Single-residue variants of a nanobody against a Schistosoma mansoni calcium-binding protein

Target, calcium-binding protein from Schistosoma mansoni: MVNRTEAAQLLKHLDRDKSGKISSQELMEFLHTVNCPFKKEQVEKFIKQHDKDGDGQLNTDELLDVLCS

Starting binder, a nanobody (VHH) of 125 residues: EVQLLESGGGEVQPGGSLRLSCAASGFTSHYSIWSWYRQAPGKQREWVSTIFSPTLTFYAESVKGRFTISRDNAKNTLYLQMSSLRAEDTAVYYCAKYIFVVDPPYDPLHIYIYWGQGTLVTVKP

The two are predicted to dock like this:
């Protein structure tokens, strides 16, 4: 069982402007911090698959559901 | 005391398959993610794959389509299913677990990285 409360706290930390969304840049910076060399295309593809509004950002509630699945 | 213990390594012919496991013990219930890394003789340790959740996984281009990362939260175990193995996959494979702790009231994020001892995978020429 994944700890949903702590996952939500992590996402809140990543959402630096408190927009309720995570940009591709914010996600790539986080992946770099955990030594996961990002492929820009992979991150952008993931965001596009979950980006209902087409604004290039990922809704944190949707990402939380993915992290806790 | 926290521990990560890899297993499943061995010798295999090209085109073969292996399943690596990494059993975690002693960890608290903090949110975490898992990664596999590998280090070939005389080379730097390189990233292989990371799992955030069953539907959010990332792979190095060199292994994409051949390796599958997965986890079993009930057993506190990480897996790497390797197939279509090649000589260049020969390396010591390391499990890593990243622990994320958000520390109110200041809300700083602390990231702790734990490593296993490694398991050797040898793909014969």
């Amino acid at each position: 069982m994944v700890n949903r409360t702590e996952a939500a706290q992590l996402l809140k930390h990543l959402d630096r402007d408190k927009s309720g969304k995570i940009s591709s840049q914010e996600l790539m910076e986080f992946l770099h911090t955990v030594n996961c060399p990002f492929k820009k295309e992979q991150v952008e593809k993931f965001i596009k698959q979950h980006d209902k509004d087409g604004d290039g950002q990922l809704n944190t509630d949707e990402l939380l559901d993915v992290l806790c699945s | 005391e926290v521990q990560l213990l890899e297993s499943g390594g061995g010798e295999v012919q090209p085109g073969g398959s292996l399943r690596l496991s990494c059993a975690a013990s002693g960890f608290t219930s903090h949110y975490s993610i898992w990664s596999w890394y590998r280090q070939a003789p005389g080379k730097q340790r390189e990233w292989v794959s990371t799992i955030f959740s069953p539907t959010l996984t990332f792979y190095a281009e060199s292994v994409k389509g051949r390796f599958t990362i997965s986890r079993d939260n009930a057993k506190n175990t990480l897996y790497l299913q390797m197939s279509s193995l090649r000589a260049e996959d020969t390396a010591v494979y390391y499990c890593a677990k990243y622990i994320f702790v958000v520390d109110p009231p200041y809300d700083p994020l602390h990231i702790y990285i734990y490593w296993g001892q490694g398991t050797l995978v040898t793909v014969k020429p």

The site on the target combined helices and loops. Its nonpolar residues included Leu10, Phe30, Leu31, Val34, Phe46, Val66 and Leu67 in helices, and Val2, Cys36, Pro37 and Phe38 in loops. Polar residues such as Asn3, Glu6, His13, Gln42 and Ser69 completed it.

All structures and binding outcomes here were predicted from computer models, not measured. Each variant carried one replacement and was compared with the parent sequence, meaning the best design up to that point. Residues are numbered sequentially along each chain, not by an antibody scheme.

The first variant carried Ser53→Ala in CDR2, where the serine hydrogen-bonded to the backbone of target Val66 and rested against Leu67. Adding this replacement was predicted to make binding about the same. Alanine lost the hydrogen bond but touched both Val66 and Leu67, so nonpolar contact may have offset the loss. The parent sequence was kept.

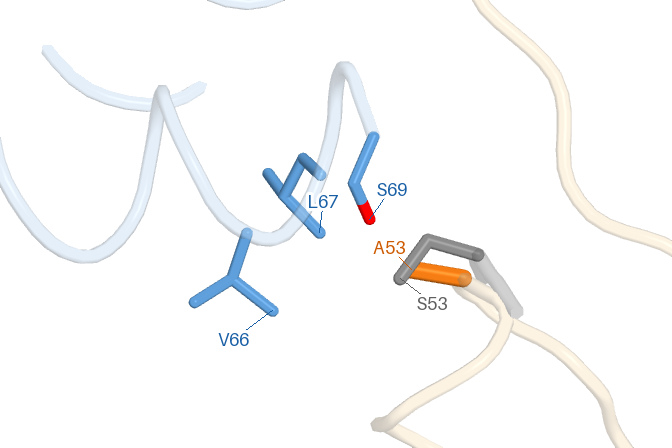
Binder Ser53→Ala beside target Val66, Leu67 and Ser69, with the old side chain in gray, the new one in orange and target residues in blue. Only one of the repeated predictions is pictured each time, with dashes for its possible hydrogen bonds; the text goes by what most predictions agree on, which may be fewer bonds.

Ser29→Thr altered a CDR1 residue whose backbone hydrogen-bonded to target Asn3. The prediction showed essentially no change from the parent sequence, which stayed in place. Threonine made the same bond, and a main-chain interaction probably had little to gain or lose from an extra methyl group.

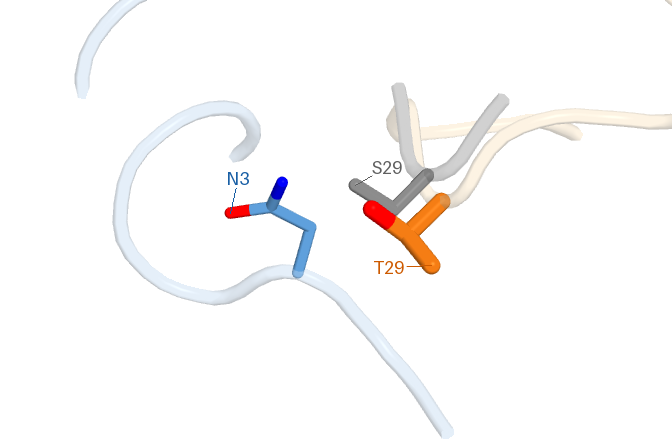
Binder Ser29→Thr with target Asn3.

Pro54→Tyr replaced a CDR2 proline that lay against target Ser69. The computed effect on binding was neutral. Tyrosine also lay against Ser69, and binder Ser53 and Thr55 gained hydrogen bonds to that residue. Such bonds may add little where water competes for the same groups, and the replacement was not kept.

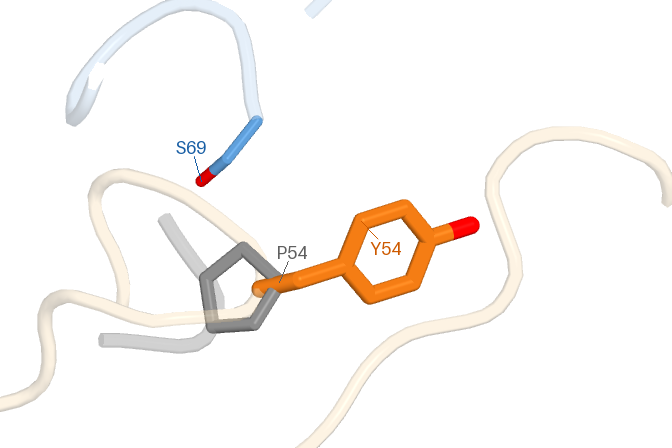
Binder Pro54→Tyr with target Ser69.

Tyr31→Arg changed a CDR1 residue that contacted target Val2, Glu6, Ala7 and Leu10 and hydrogen-bonded through its backbone to Glu6. With this replacement, the predicted hold on the target loosened greatly. The variant could not be placed reliably on the target, so its contacts were unknown. A flexible, charged side chain was plausibly a poor substitute for an aromatic ring on this largely nonpolar patch, and Tyr31 stayed.

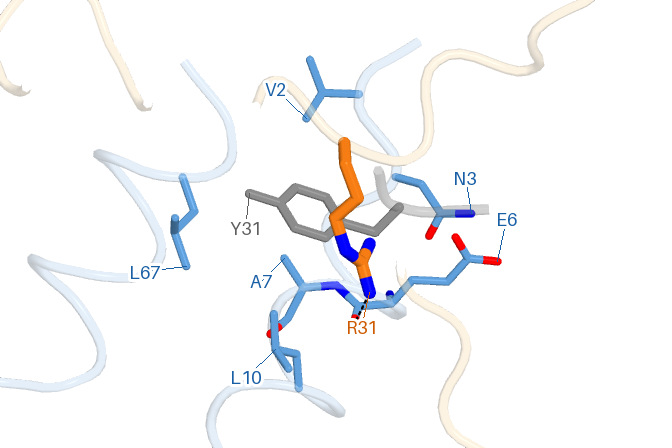
Binder Tyr31→Arg with target Val2, Asn3, Glu6, Ala7, Leu10 and Leu67.

Pro54→His returned to the proline beside target Ser69. In the modelled complex, this variant bound about as favorably as the parent sequence and was not adopted. Like tyrosine, histidine kept the contact while binder Ser53 and Thr55 formed hydrogen bonds to target Ser69. The loop apparently did not depend on the rigidity of proline.

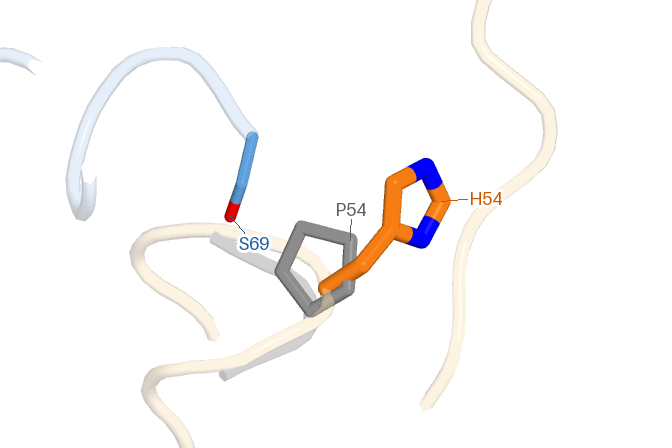
Binder Pro54→His with target Ser69.

Leu56→Trp enlarged a CDR2 side chain that touched target Phe46. Predicted affinity remained near that of the parent sequence. The indole reached target Leu27, Leu63, Val66 and Leu67 as well as Phe46. There was evidently room for a large nonpolar group, but the wider contact brought no computed benefit, and leucine was retained.

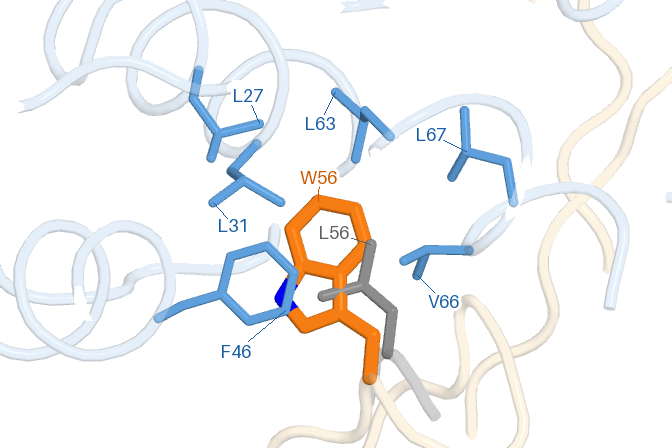
Binder Leu56→Trp with target Leu27, Leu31, Phe46, Leu63, Val66 and Leu67.

Ile33→Val shortened a CDR1 side chain that sat against target Val34. This replacement was expected to make binding tighter. Valine kept that contact, while binder Phe52 gained contact with target Val34, binder Ser53 settled against target Val66, and binder Ser29 added a hydrogen bond to target Asn3. Some contacts with target Glu6 and Cys36 were lost. The smaller residue may have let its neighbors sit closer to the target. This variant became the parent sequence.

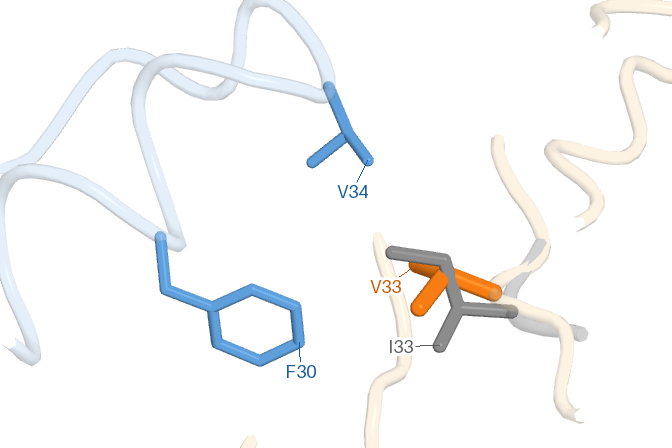
Binder Ile33→Val with target Phe30 and Val34.

Thr55→Ser removed a methyl group from a CDR2 residue that only grazed target Phe46 and Val66. The predicted result was a regression from the parent sequence, so threonine stayed. Serine made similarly faint contact with those residues and with target Ser69. The contacts did not explain the loss, although the branched threonine may have helped to shape the loop.

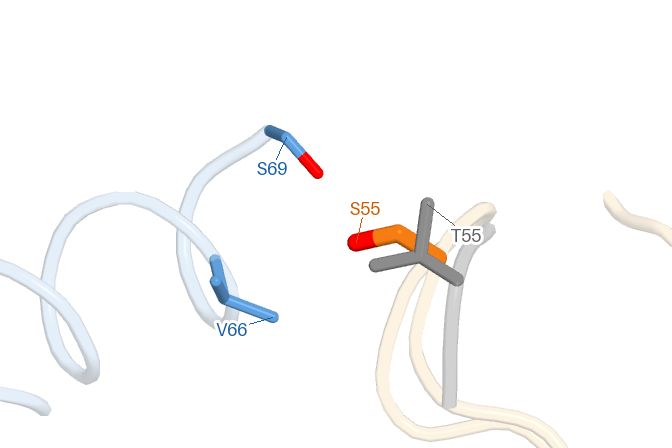
Binder Thr55→Ser with target Val66 and Ser69.

Phe58→Leu replaced a CDR2 ring that, in the current parent sequence, lay against target Leu31, Cys36, Phe38 and Gln42. The effect on predicted binding was detrimental. Leucine reached only Phe38, and binder Val33 and Phe52 both lost contact with target Val34. The smaller side chain probably could not span the surface that the ring had covered, and it was not carried forward.

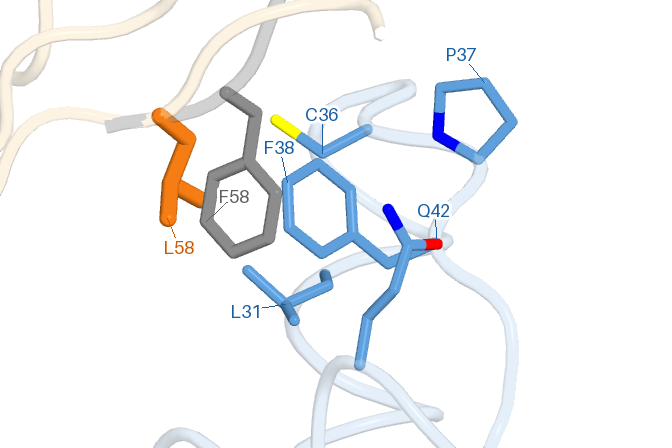
Binder Phe58→Leu with target Leu31, Cys36, Pro37, Phe38 and Gln42.

Ser53→Ala was then made in the sequence carrying Val33, where the serine touched target Val66 and hydrogen-bonded to its backbone. With this replacement, the modelled hold on the target tightened. Alanine contacted both Val66 and Leu67. Binder His30 also gained contacts with target Glu6, and binder Tyr31 exchanged target Val2 for Phe30. A methyl group suits nonpolar neighbors, but the same replacement had been neutral alongside Ile33, so its benefit seemed to depend on the surrounding fit. The parent sequence now carried Val33 and Ala53.

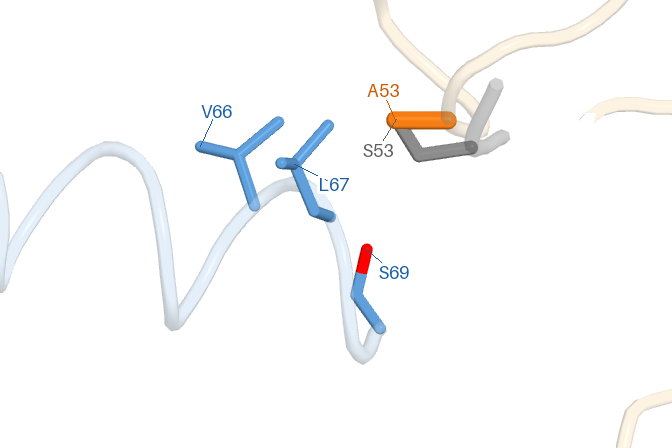
Binder Ser53→Ala with target Val66, Leu67 and Ser69.

Phe58→Ser put a small polar residue in place of the ring that contacted target Leu31, Cys36, Phe38 and Gln42. In the modelled complex, this variant bound far less favorably than the parent sequence and was set aside. Serine touched Phe38 and hydrogen-bonded to the backbone of target Pro37. That bond apparently fell well short of replacing the broad nonpolar contact.

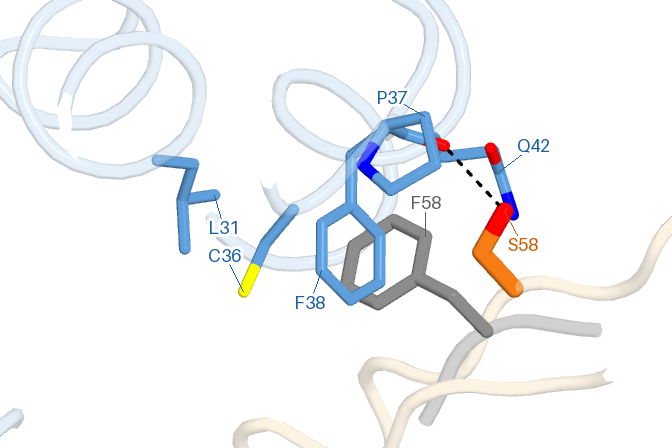
Binder Phe58→Ser with target Leu31, Cys36, Pro37, Phe38 and Gln42.

His30→Tyr altered a CDR1 residue that rested on target Glu6 and hydrogen-bonded to it through both side chain and backbone. Computed affinity was essentially retained. Tyrosine stayed against Glu6 without those bonds, which suggested that they contributed little net stability or that the larger ring made up for them. The parent sequence kept His30.

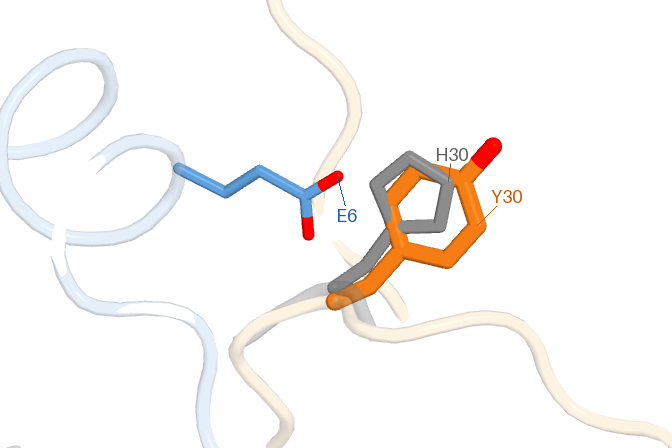
Binder His30→Tyr with target Glu6.

Leu56→Ile exchanged the leucine next to target Phe46 for its isomer. The replacement was predicted to make binding much weaker. Isoleucine touched target Phe46 and Val66, but binder Val33 and Phe52 lost target Val34, and binder Tyr31 shifted from target Phe30 to Val2. Because the bulkier tryptophan had been tolerated in an earlier parent sequence, the likely cause was branching next to the backbone, which may have disturbed the seating of CDR2. Leu56 remained.

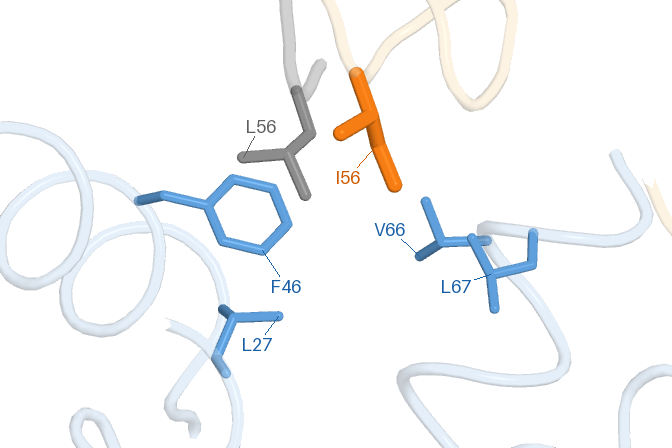
Binder Leu56→Ile with target Leu27, Phe46, Val66 and Leu67.

Ile113→Asp introduced a negative charge at a CDR3 position that had no persistent contact with the target. The prediction was an improvement on the parent sequence. Aspartate made no lasting contact either, and hydrogen bonds were lost between the backbone of binder His30 and target Glu6 and between binder Tyr98 and the backbone of target Val34. The contacts did not account for the gain, though an indirect effect on CDR3 conformation was possible. Asp113 joined Val33 and Ala53 in the parent sequence.

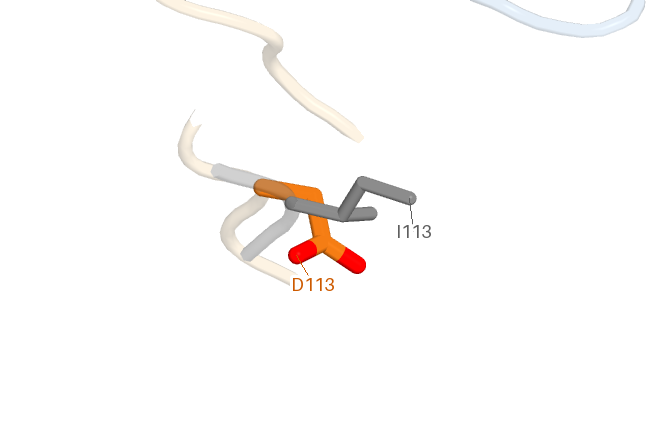
Binder Ile113→Asp, with no target residue near enough to be drawn.

Phe52→Leu changed a CDR2 ring that contacted target Phe30, Leu31, Val34 and Cys36. Its computed effect on binding was unfavorable. Leucine kept Phe30 and Leu31 but no longer reached Val34 or Cys36, and hydrogen bonds to target Asn3 and Cys68 were lost elsewhere. Nonpolar character alone seemed insufficient without the reach of the ring, and Phe52 was kept.

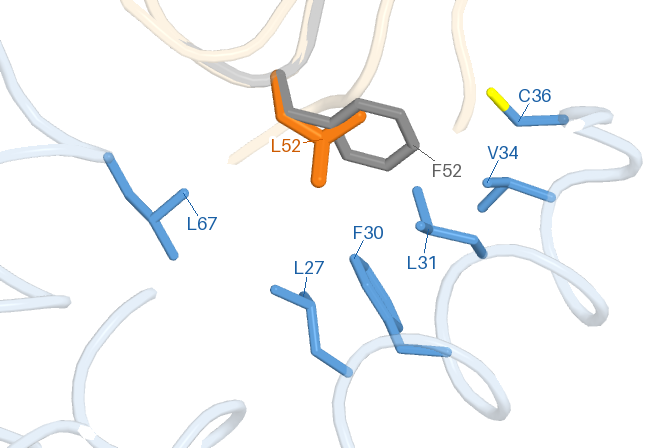
Binder Phe52→Leu with target Leu27, Phe30, Leu31, Val34, Cys36 and Leu67.

Phe58→Met substituted a flexible nonpolar chain for the ring lying on target Leu31, Cys36, Phe38 and Gln42. With it, the predicted hold on the target loosened sharply. Methionine touched target Phe38 and Phe46, while binder Thr57 lost its backbone hydrogen bond to target Gln42 and binder Glu61 lost its salt bridge to target Lys39. Together with the leucine and serine variants, this pointed to a need for a broad, flat side chain, and Phe58 stayed.

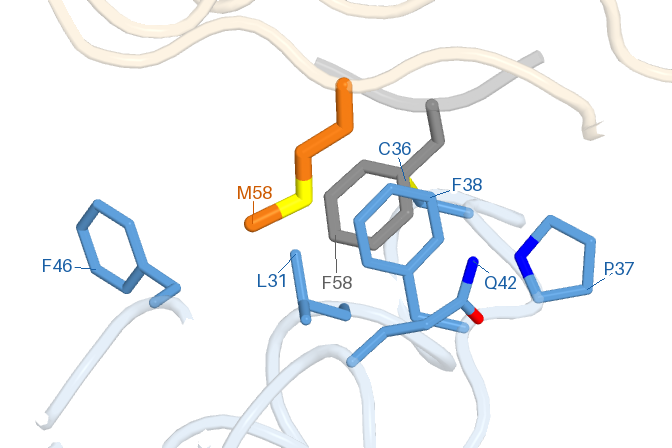
Binder Phe58→Met with target Leu31, Cys36, Pro37, Phe38, Gln42 and Phe46.

Leu109→Ile moved the branch point of a CDR3 side chain that rested against target Leu10 and His13. In the modelled complex, the variant bound less favorably than the parent sequence and was dropped. Isoleucine touched the same residues, so the contacts offered no explanation. A subtler mismatch of shape or backbone preference may have been responsible.

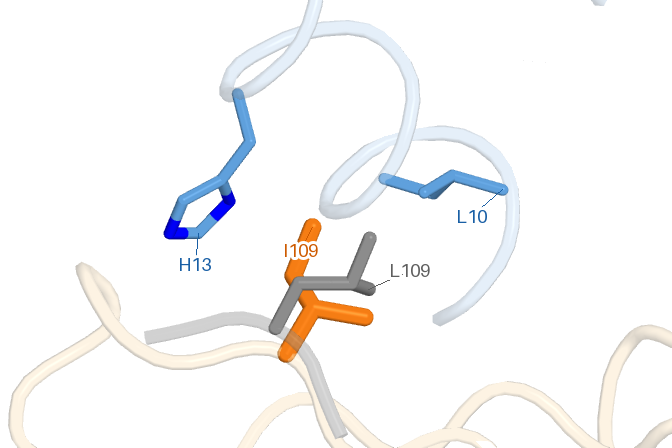
Binder Leu109→Ile with target Leu10 and His13.

Tyr31→Asp placed a short acidic side chain where the tyrosine now contacted target Val2, Ala7, Leu10 and Leu67. Predicted affinity was greatly diminished relative to the parent sequence. Aspartate hydrogen-bonded to the backbone of target Asn3 and Ala7 and lay against Asn3 and Glu6, close to the negative charge of the latter. Lost nonpolar contact and charge repulsion probably both contributed, and the replacement was not kept.

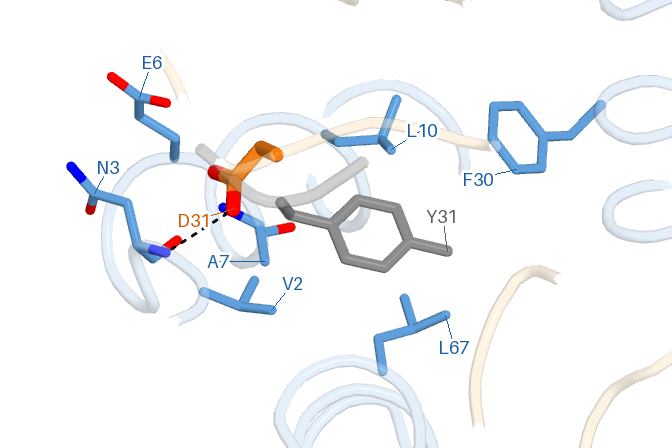
Binder Tyr31→Asp with target Val2, Asn3, Glu6, Ala7, Leu10, Phe30 and Leu67.

Tyr31→Met put an uncharged chain in place of the same ring, which touched target Val2, Ala7, Leu10 and Leu67. This replacement was expected to make binding far weaker. Methionine contacted target Glu6, Ala7, Leu10 and Leu67 but not Val2, and binder Ser29 and Thr57 lost backbone hydrogen bonds to target Asn3 and Gln42, respectively. Since basic, acidic and nonpolar replacements had all fared poorly, the size and rigid shape of tyrosine probably mattered. The parent sequence was unchanged.

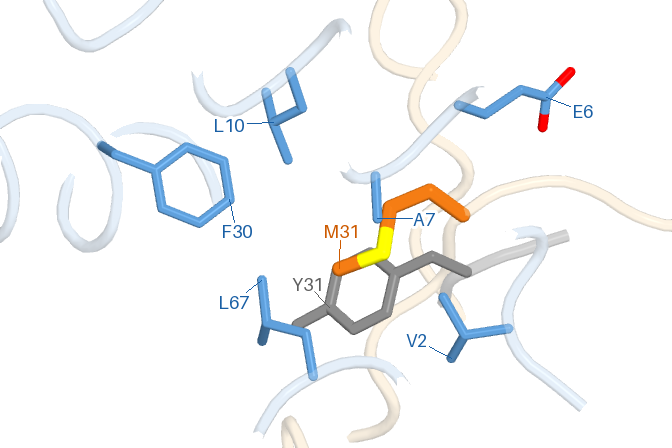
Binder Tyr31→Met with target Val2, Glu6, Ala7, Leu10, Phe30 and Leu67.

The best design overall combined Ile33→Val, Ser53→Ala and Ile113→Asp. It was predicted to bind far better than the starting binder, and its interface was modelled with confidence.

Final binder: EVQLLESGGGEVQPGGSLRLSCAASGFTSHYSVWSWYRQAPGKQREWVSTIFAPTLTFYAESVKGRFTISRDNAKNTLYLQMSSLRAEDTAVYYCAKYIFVVDPPYDPLHIYDYWGQGTLVTVKP

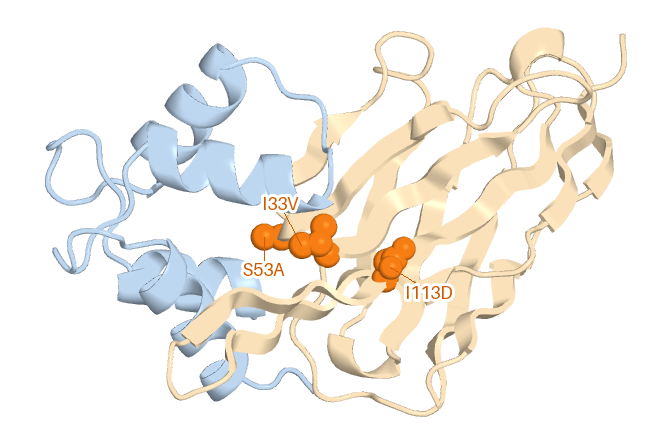
The whole final complex, with the target in pale blue, the binder in pale orange and the side chains that differ from the start as orange spheres.

Taken together, the predictions favored a binder that covered the nonpolar surface of this target with aromatic rings. Binder Tyr31 lay on target Val2, Ala7, Leu10 and Leu67, binder Phe52 on target Phe30, Leu31, Val34 and Cys36, and binder Phe58 on target Leu31, Cys36, Phe38 and Gln42. Every replacement of these rings lowered predicted affinity, although no other aromatic residue was tried. Leucine was favored over isoleucine at binder position 56, against target Phe46, and at position 109, against target Leu10 and His13. Binder Tyr98 and Phe100 also covered target Val34 but were never varied.

Around this core, the predictions favored valine at binder position 33, alanine at 53 once that valine was present, threonine over serine at 55 and, for reasons the contacts did not reveal, aspartate at 113. Positions 29, 30 and 54 tolerated the replacements tried. The predictions argued against charged or flexible side chains at 31, smaller or nonaromatic ones at 52 and 58, branching next to the backbone at 56 and 109, and giving up broad ring contact in exchange for a hydrogen bond.